Researcher: The target is a DUF1822 family protein from Nostocales, possibly just one domain of it.

Target: MSNLSSNTSQLQLDYELLSPAAVHLSSEQVIQAVELSNQIFNVSRKWQTYINGLALFAFEEWLKERADTINVQREKCTVLQPALANAIPVVANLQVGEFKVCLIPTGSLYDSEVALPQLVLDLPEYAAHFYVLVEVLEEQASAIISGFISYQQIRENRVRANLQAEADWTYQLPLNWFDYDANNLLLNLRCLEPEAISLPAIPPG

Starting binder, a 69-residue minibinder: GLLELLDEIQNSNPKDKKKIFKKHEDYLVDNIRKAFKKYGFSEKLFEYFKKYAKDNPDSAVDFLYTDMQ

Predicted structure:
């Protein structure tokens, strides 16, 4: 193993450990995402519902493969609620152990920013500990868990409200803010105390 | 009633949709509030959607059509 081959082999192993955050979606999972989208009237939102459904199923499958002891529940998933999915931005959120996770489906990462619905940061009931990029490879029925950022990091980094177009109730988050080592996400989910990331309080009953 | 108003907004040109929504805002918002209570959606989500719908009248139409189904 030469020095270049060693560095290349370590990068390939790192990619295989991190980039093999790839998951395959079954035909049934794809059909379920199509069925969700069929309930949506607006063409653009129909596509977003389909992609968010794929991201949801992919992330669930990824957790089953990599963290099968952690309890996972769907939580605040407008992607699964057609009335809301027709009305407001589509959201795929999960409860992963004691952590709330919001999924951000992406296509190719050519852009320097990703759009995050303002709702998932501004409404306490939708706020999440982690915001996870899920690169959806629709044509290949697969996805990659590519990056993440914490709620605290987003707050510490400034974001602007984009209320210009009817479809533009989003924050634009620079992709260079994200951590692209999926092993760090798994470590956080297994080992971090939820109190380390302070979410806005929902008043107790 | 409501269905005819939703049809009117849906079938209007883009420039007129916000104008029609504003003209009937109280009526549309009241129906949205009733639907949110029916679905068990939070008051904060309703306040978010109320603002969102002003900018996006088709979303109010789509939501209320879904609720009527």
């Amino acid at each position: 193993m030469s020095n270049l081959s060693s560095n290349t082999s370590q990068l390939q192993l790192d990619y295989e450990l991190l980039s093999p955050a790839a998951v395959h979606l079954s035909s049934e999972q794809v059909i379920q995402a199509v069925e969700l989208s069929n309930q949506i009237f607006n063409v653009s939102r129909k596509w977003q519902t389909y992609i968010n459904g794929l991201a949801l199923f992919a992330f669930e499958e990824w957790l089953k493969e990599r963290a099968d002891t952690i309890n996972v529940q769907r939580e605040k998933c407008t992607v699964l609620q057609p009335a809301l999915a027709n009305a407001i931005p589509v959201v795929a959120n999960l409860q992963v152990g004691e952590f709330k996770v919001c999924l951000i489906p992406t296509g190719s990462l050519y852009d320097s920013e990703v759009a995050l619905p303002q709702l998932v940061l501004d409404l306490p009931e939708y706020a999440a500990h982690f915001y996870v990029l899920v690169e959806v490879l629709e044509e290949q029925a697969s996805a990659i868990i590519s990056g993440f950022i914490s709620y605290q990091q987003i707050r510490e980094n400034r974001v602007r409200a984009n209320l210009q177009a009817e479809a533009d109730w989003t924050y634009q988050l620079p992709l260079n803010w994200f951590d692209y080592d999926a092993n760090n996400l798994l470590l956080n989910l297994r080992c971090l105390e939820p109190e380390a990331i302070s979410l806005p309080a929902i008043p107790p009953g | 009633g409501l269905l005819e108003l939703l049809d009117e907004i849906q079938n209007s040109n883009p420039k007129d949709k916000k104008k029609i929504f504003k003209k009937h805002e109280d009526y549309l918002v009241d129906n949205i509030r009733k639907a949110f209570k029916k679905y068990g959606f939070s008051e904060k989500l309703f306040e978010y959607f109320k603002k969102y719908a002003k900018d996006n009248p088709d979303s109010a139409v789509d939501f209320l059509y879904t609720d009527m189904q």

Where is the site?

Modeller: It spans the target's helical residues A83, L84, A87, L119 and Y126 and loop residues F41, I88, L123 and W169, with charged R45 and E125 alongside. The structures and effects I describe come from prediction, and real binding may differ. Each step is compared with the incumbent, the best design so far.

Researcher: True or false: Y48K with D55E weakens binding.

Modeller: True, a large loss is predicted. In binder helix 3, Y48 lies against the target's I88, L119, L123 and W169, and D55 hydrogen-bonds to W169. The variant cannot be placed reliably. Lysine probably suits that greasy patch poorly, but the mutations are not separated.

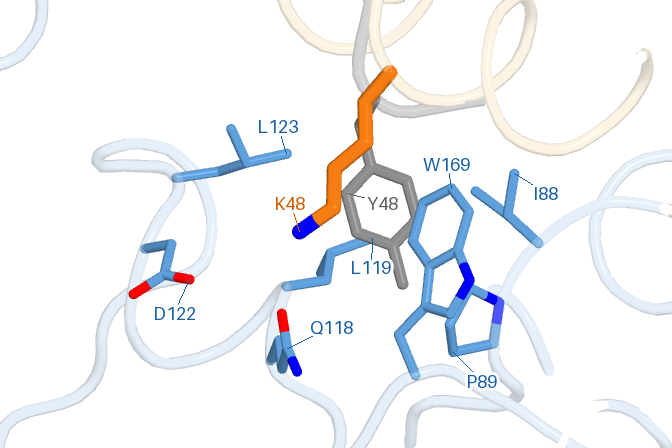
Y48K near target I88, L119, L123 and W169, with the old side chain gray, the new one orange and target residues blue. Here and below, any dashes link polar atoms that lie close in one sampled model; the text counts only contacts that most of the models share.

Researcher: Is F63K worth making?

Modeller: Probably not; predicted binding falls sharply. In binder helix 4, F63 covers the target's A83 and A87. Lysine reaches both and hydrogen-bonds to the A83 backbone, but a charge is presumably a poor replacement for a ring over these nonpolar residues.

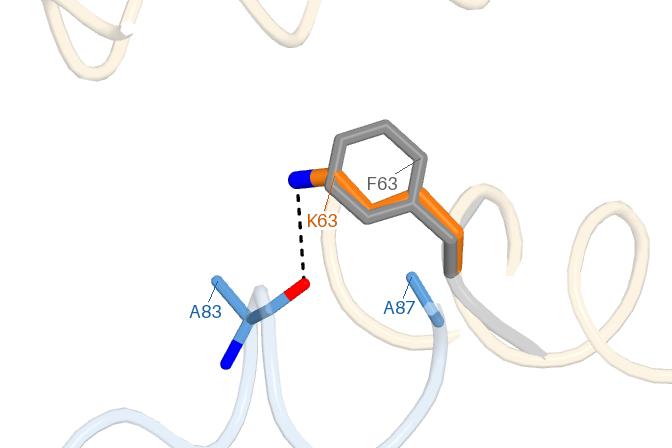
F63K beside target A83 and A87.

Researcher: Would you label S42A a gain, a loss or neutral?

Modeller: A predicted loss. The binder's loop residue S42 hydrogen-bonds to target E125. Alanine still touches E125 but lacks the hydroxyl, which likely explains the drop.

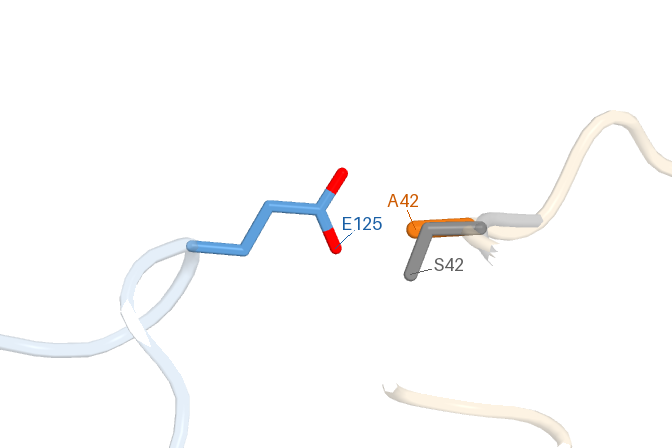
S42A beside target E125.

Researcher: What affinity change is expected from K44E with Y48W?

Modeller: An increase is expected, making this the incumbent. In binder helix 3, K44 only grazes target L123, whereas glutamate meets L123, P124 and P203, despite the like charge of nearby E125. Tryptophan keeps the tyrosine's partners, adds target P89 and hydrogen-bonds to Q118. Broader coverage may help, but neither mutation can take the credit alone.

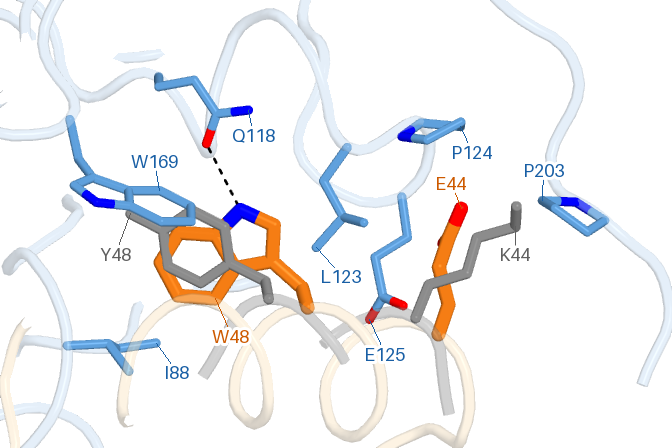
K44E and Y48W among target I88, Q118, L123, P124, E125, W169 and P203.

Researcher: Does L45W with T66I make it bind better?

Modeller: No, modelled binding is far worse. Binder L45, in helix 3, nestles against the target's L84, I88 and Y126. Tryptophan loses L84, reaches L119, L123 and E125, and hydrogen-bonds to Y126. In helix 4, isoleucine gives up T66's hydrogen bond to target N86 and adds contact with target F41. Crowding at 45 is plausible, though either mutation could contribute.

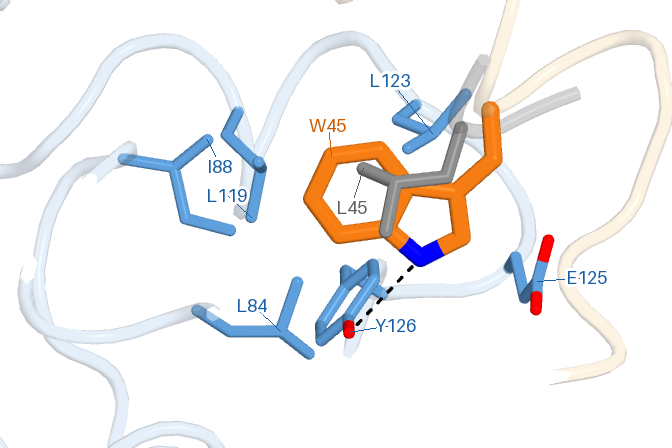
L45W among target L84, I88, L119, L123, E125 and Y126.

Researcher: True or false: F49Y weakens binding.

Modeller: False; predicted binding barely shifts, so the incumbent stays. Either ring in binder helix 3 rests on target A87 and I88. The added hydroxyl finds no target partner, and binder S59 loses its hydrogen bond to target R45.

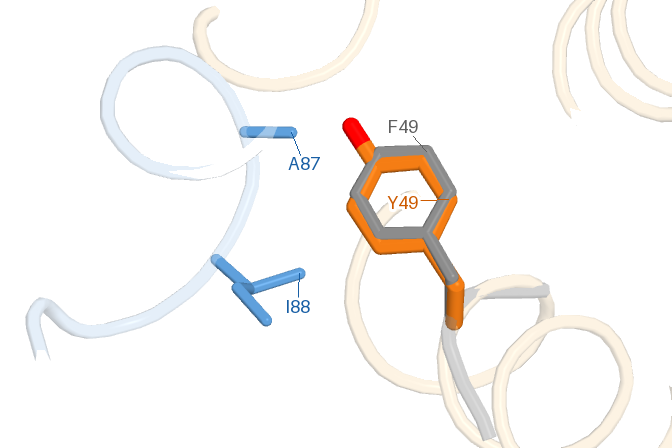
F49Y beside target A87 and I88.

Researcher: Is T66Y worthwhile?

Modeller: Probably, yes. A gain is predicted, and it joins K44E and Y48W in the incumbent. Threonine touches target A83 and hydrogen-bonds to N86, while tyrosine spreads across the target's F41, P82 and A83. That wider nonpolar contact seems to outweigh losing both the N86 bond and binder W48's bond to Q118.

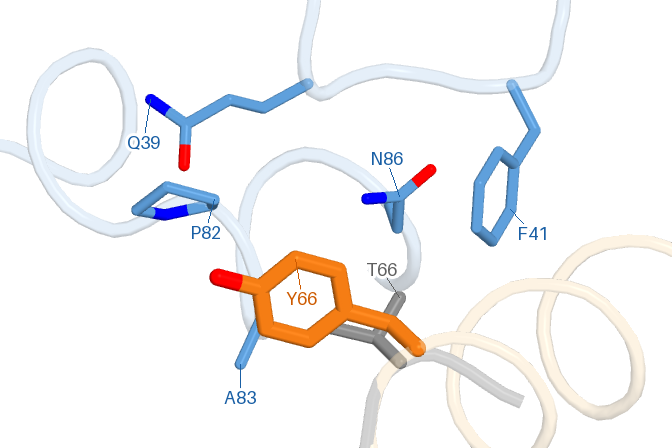
T66Y among target Q39, F41, P82, A83 and N86.

Researcher: Gain, loss or neutral for K51L with D62H?

Modeller: Neutral in the prediction, so neither is kept. Binder position 51, in helix 3, only brushes target W169 with either side chain. In helix 4, histidine keeps D62's contact with target F41 and trades N86 for N42, apparently an even exchange.

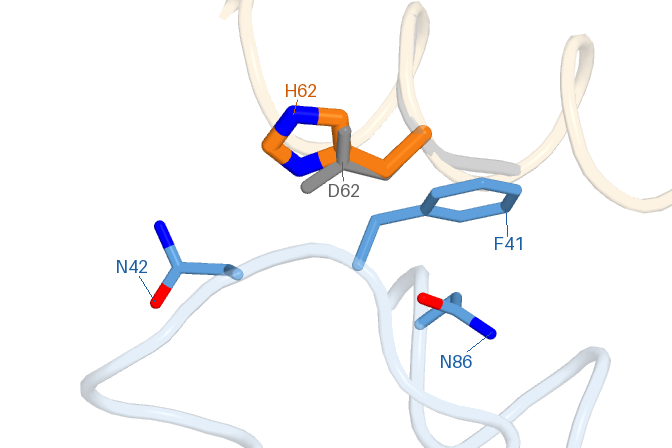
D62H near target F41, N42 and N86.

Researcher: How should affinity respond to F41Y with S59K?

Modeller: No change to speak of is expected, and the incumbent stands. The binder's loop residue 41 keeps target L84 but loses A83. In helix 4, lysine forfeits S59's hydrogen bonds to target R45 and the A87 backbone, and puts a positive charge beside that arginine. A new hydrogen bond from binder Y52 to target D168 may compensate.

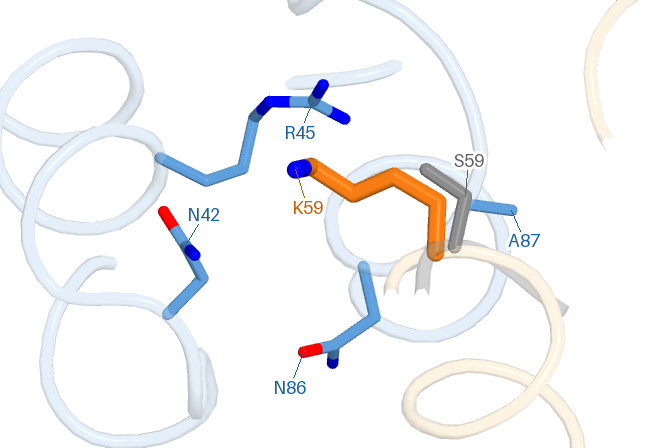
S59K near target N42, R45, N86 and A87.

Researcher: Does F49V with D55N improve binding?

Modeller: No, computed binding stays about level, and both are set aside. The smaller valine keeps target I88 but loses A87. Asparagine stays against W169 without aspartate's hydrogen bond. Elsewhere, binder Y52 reaches target I88 and Y66 hydrogen-bonds to Q39, perhaps offsetting the losses.

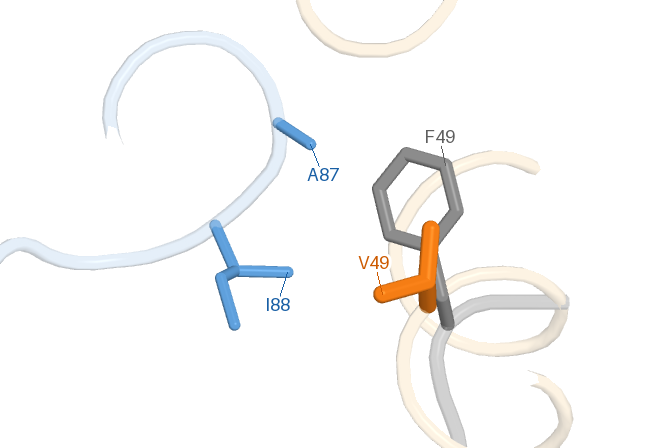
F49V beside target A87 and I88.

Researcher: True or false: Y52F with Y65W weakens binding.

Modeller: False; little change is predicted, and the incumbent remains. In binder helix 3, phenylalanine loses Y52's hydrogen bond to target R45, keeps P89 and W169, and adds I88 and D168. In helix 4, either ring at 65 leans on target F41. The bond to R45 looks dispensable in this combination.

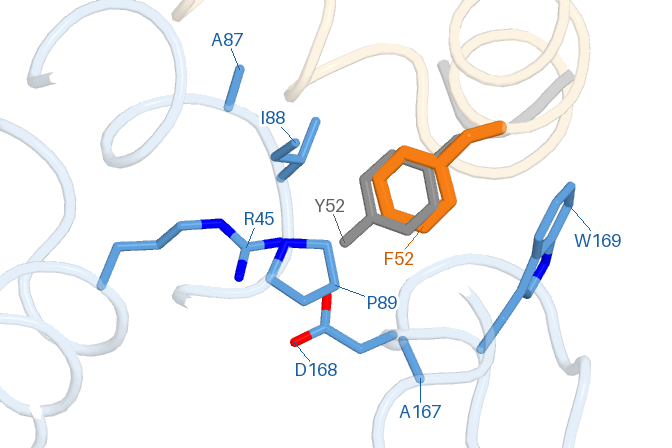
Y52F among target R45, I88, P89, D168 and W169.

Researcher: Is L45Y worth a try?

Modeller: Probably not; binding is predicted to drop steeply. Tyrosine retains leucine's target partners L84, I88, L123 and Y126, adds L119 and hydrogen-bonds to Y126. Yet binder F41 loses target A83, and binder D62 loses target F41. I infer that a bulky ring here disturbs the fit, which also agrees with the L45W variant.

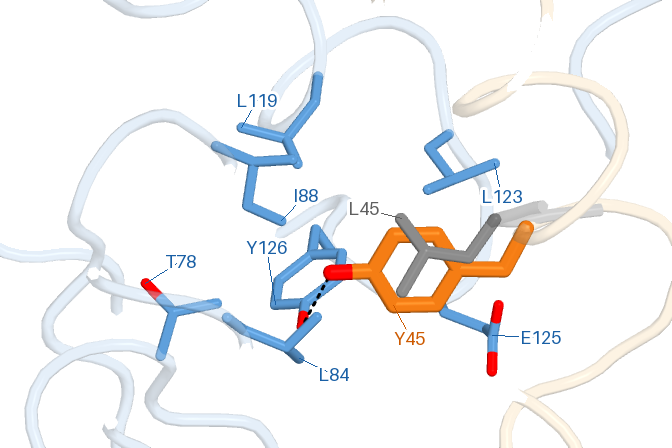
L45Y among target L84, I88, L119, L123 and Y126.

Researcher: Is W48F a gain, a loss or neutral?

Modeller: Neutral, as modelled, so tryptophan stays. Phenylalanine loses target P89 but still covers I88, L119, L123 and W169. A smaller aromatic ring appears sufficient for this patch.

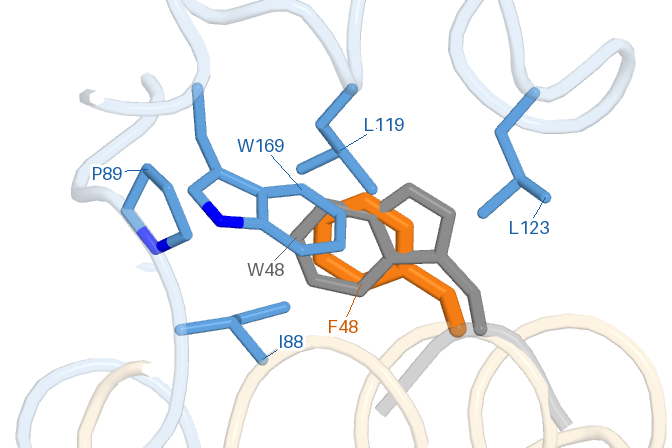
W48F among target I88, P89, L119, L123 and W169.

Researcher: What affinity change do you expect from W48Y with Y66F?

Modeller: Essentially none is predicted, and the incumbent holds. Tyrosine at 48 likewise gives up only P89. Phenylalanine at 66 keeps the target's F41, P82 and A83, suggesting that the ring matters more than the hydroxyl.

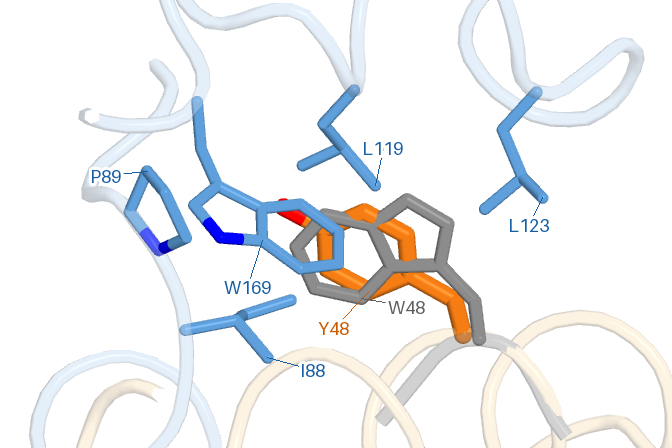
W48Y among target I88, P89, L119, L123 and W169.

Researcher: Does E44L with W48Y bind better?

Modeller: No, predicted binding is about the same, so neither carries forward. Leucine drops glutamate's contacts with target L123 and P124, keeps P203, and removes the like charge near E125. Tyrosine loses P89 and L123. Neither E44 nor W48 seems essential, leaving their earlier joint gain only partly explained.

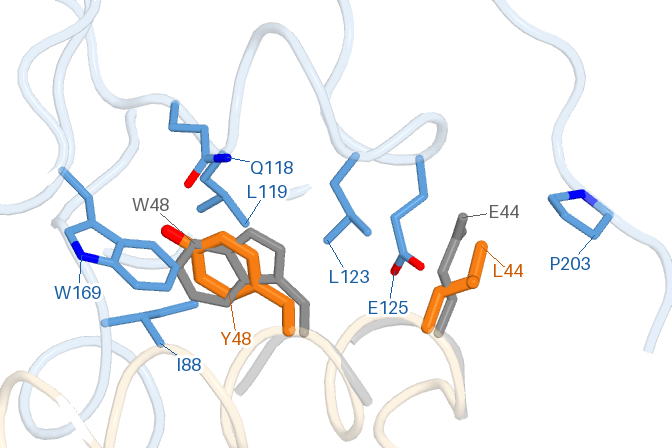
E44L and W48Y near target I88, L119, L123, E125, W169 and P203.

Researcher: True or false: W48Y with Y66E weakens binding.

Modeller: True, it is predicted to be weaker. Tyrosine at 48 again loses P89, while glutamate at 66 keeps only target A83, leaving the target's F41 and P82. Since W48Y is tolerated alongside Y66F, the likely cause is replacing the ring at 66 with a charged side chain.

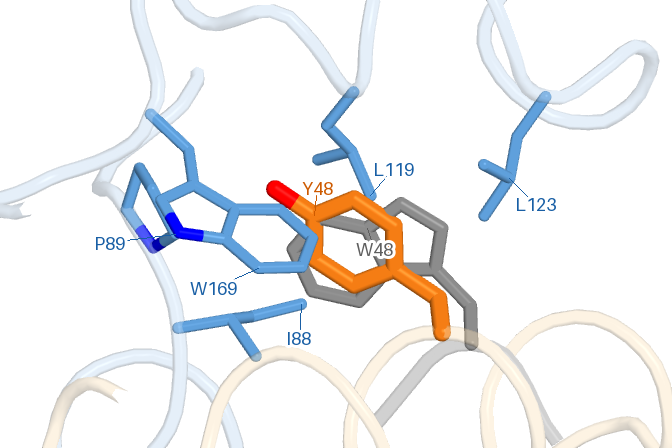
W48Y beside target I88, P89, L119, L123 and W169.

Researcher: Which design is best overall?

Modeller: The one carrying K44E, Y48W and T66Y. It is predicted to bind better than the start, with a confidently modelled interface.

Final binder: GLLELLDEIQNSNPKDKKKIFKKHEDYLVDNIRKAFKKYGFSEELFEWFKKYAKDNPDSAVDFLYYDMQ

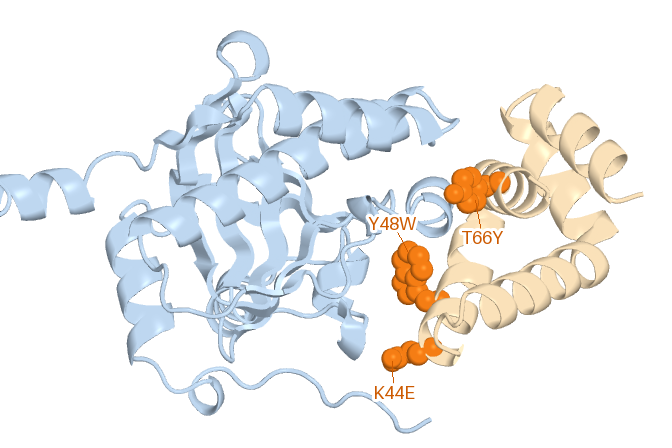
The final complex, with the target pale blue, the binder pale orange and side chains that differ from the start as orange spheres.

Researcher: What does this target want from a binder?

Modeller: The predictions favor nonpolar side chains sized to their patches. Binder position 48 suits an aromatic ring over target I88, L119, L123 and W169, with tryptophan, phenylalanine and tyrosine all serving. Position 66 favors tyrosine or phenylalanine across the target's F41, P82 and A83. They also favor keeping binder F63 over target A83 and A87, the compact L45 against L84 and Y126, and S42 for its hydrogen bond to E125.

Binder positions 44, 49, 51, 52, 55, 59, 62 and 65 appear more forgiving, though mostly on the evidence of paired mutations. The predictions argue against bulky rings at 45, lysine at 63, glutamate at 66 and, less certainly, lysine at 48. An extra hydrogen bond does not appear to rescue a side chain that fits its patch poorly.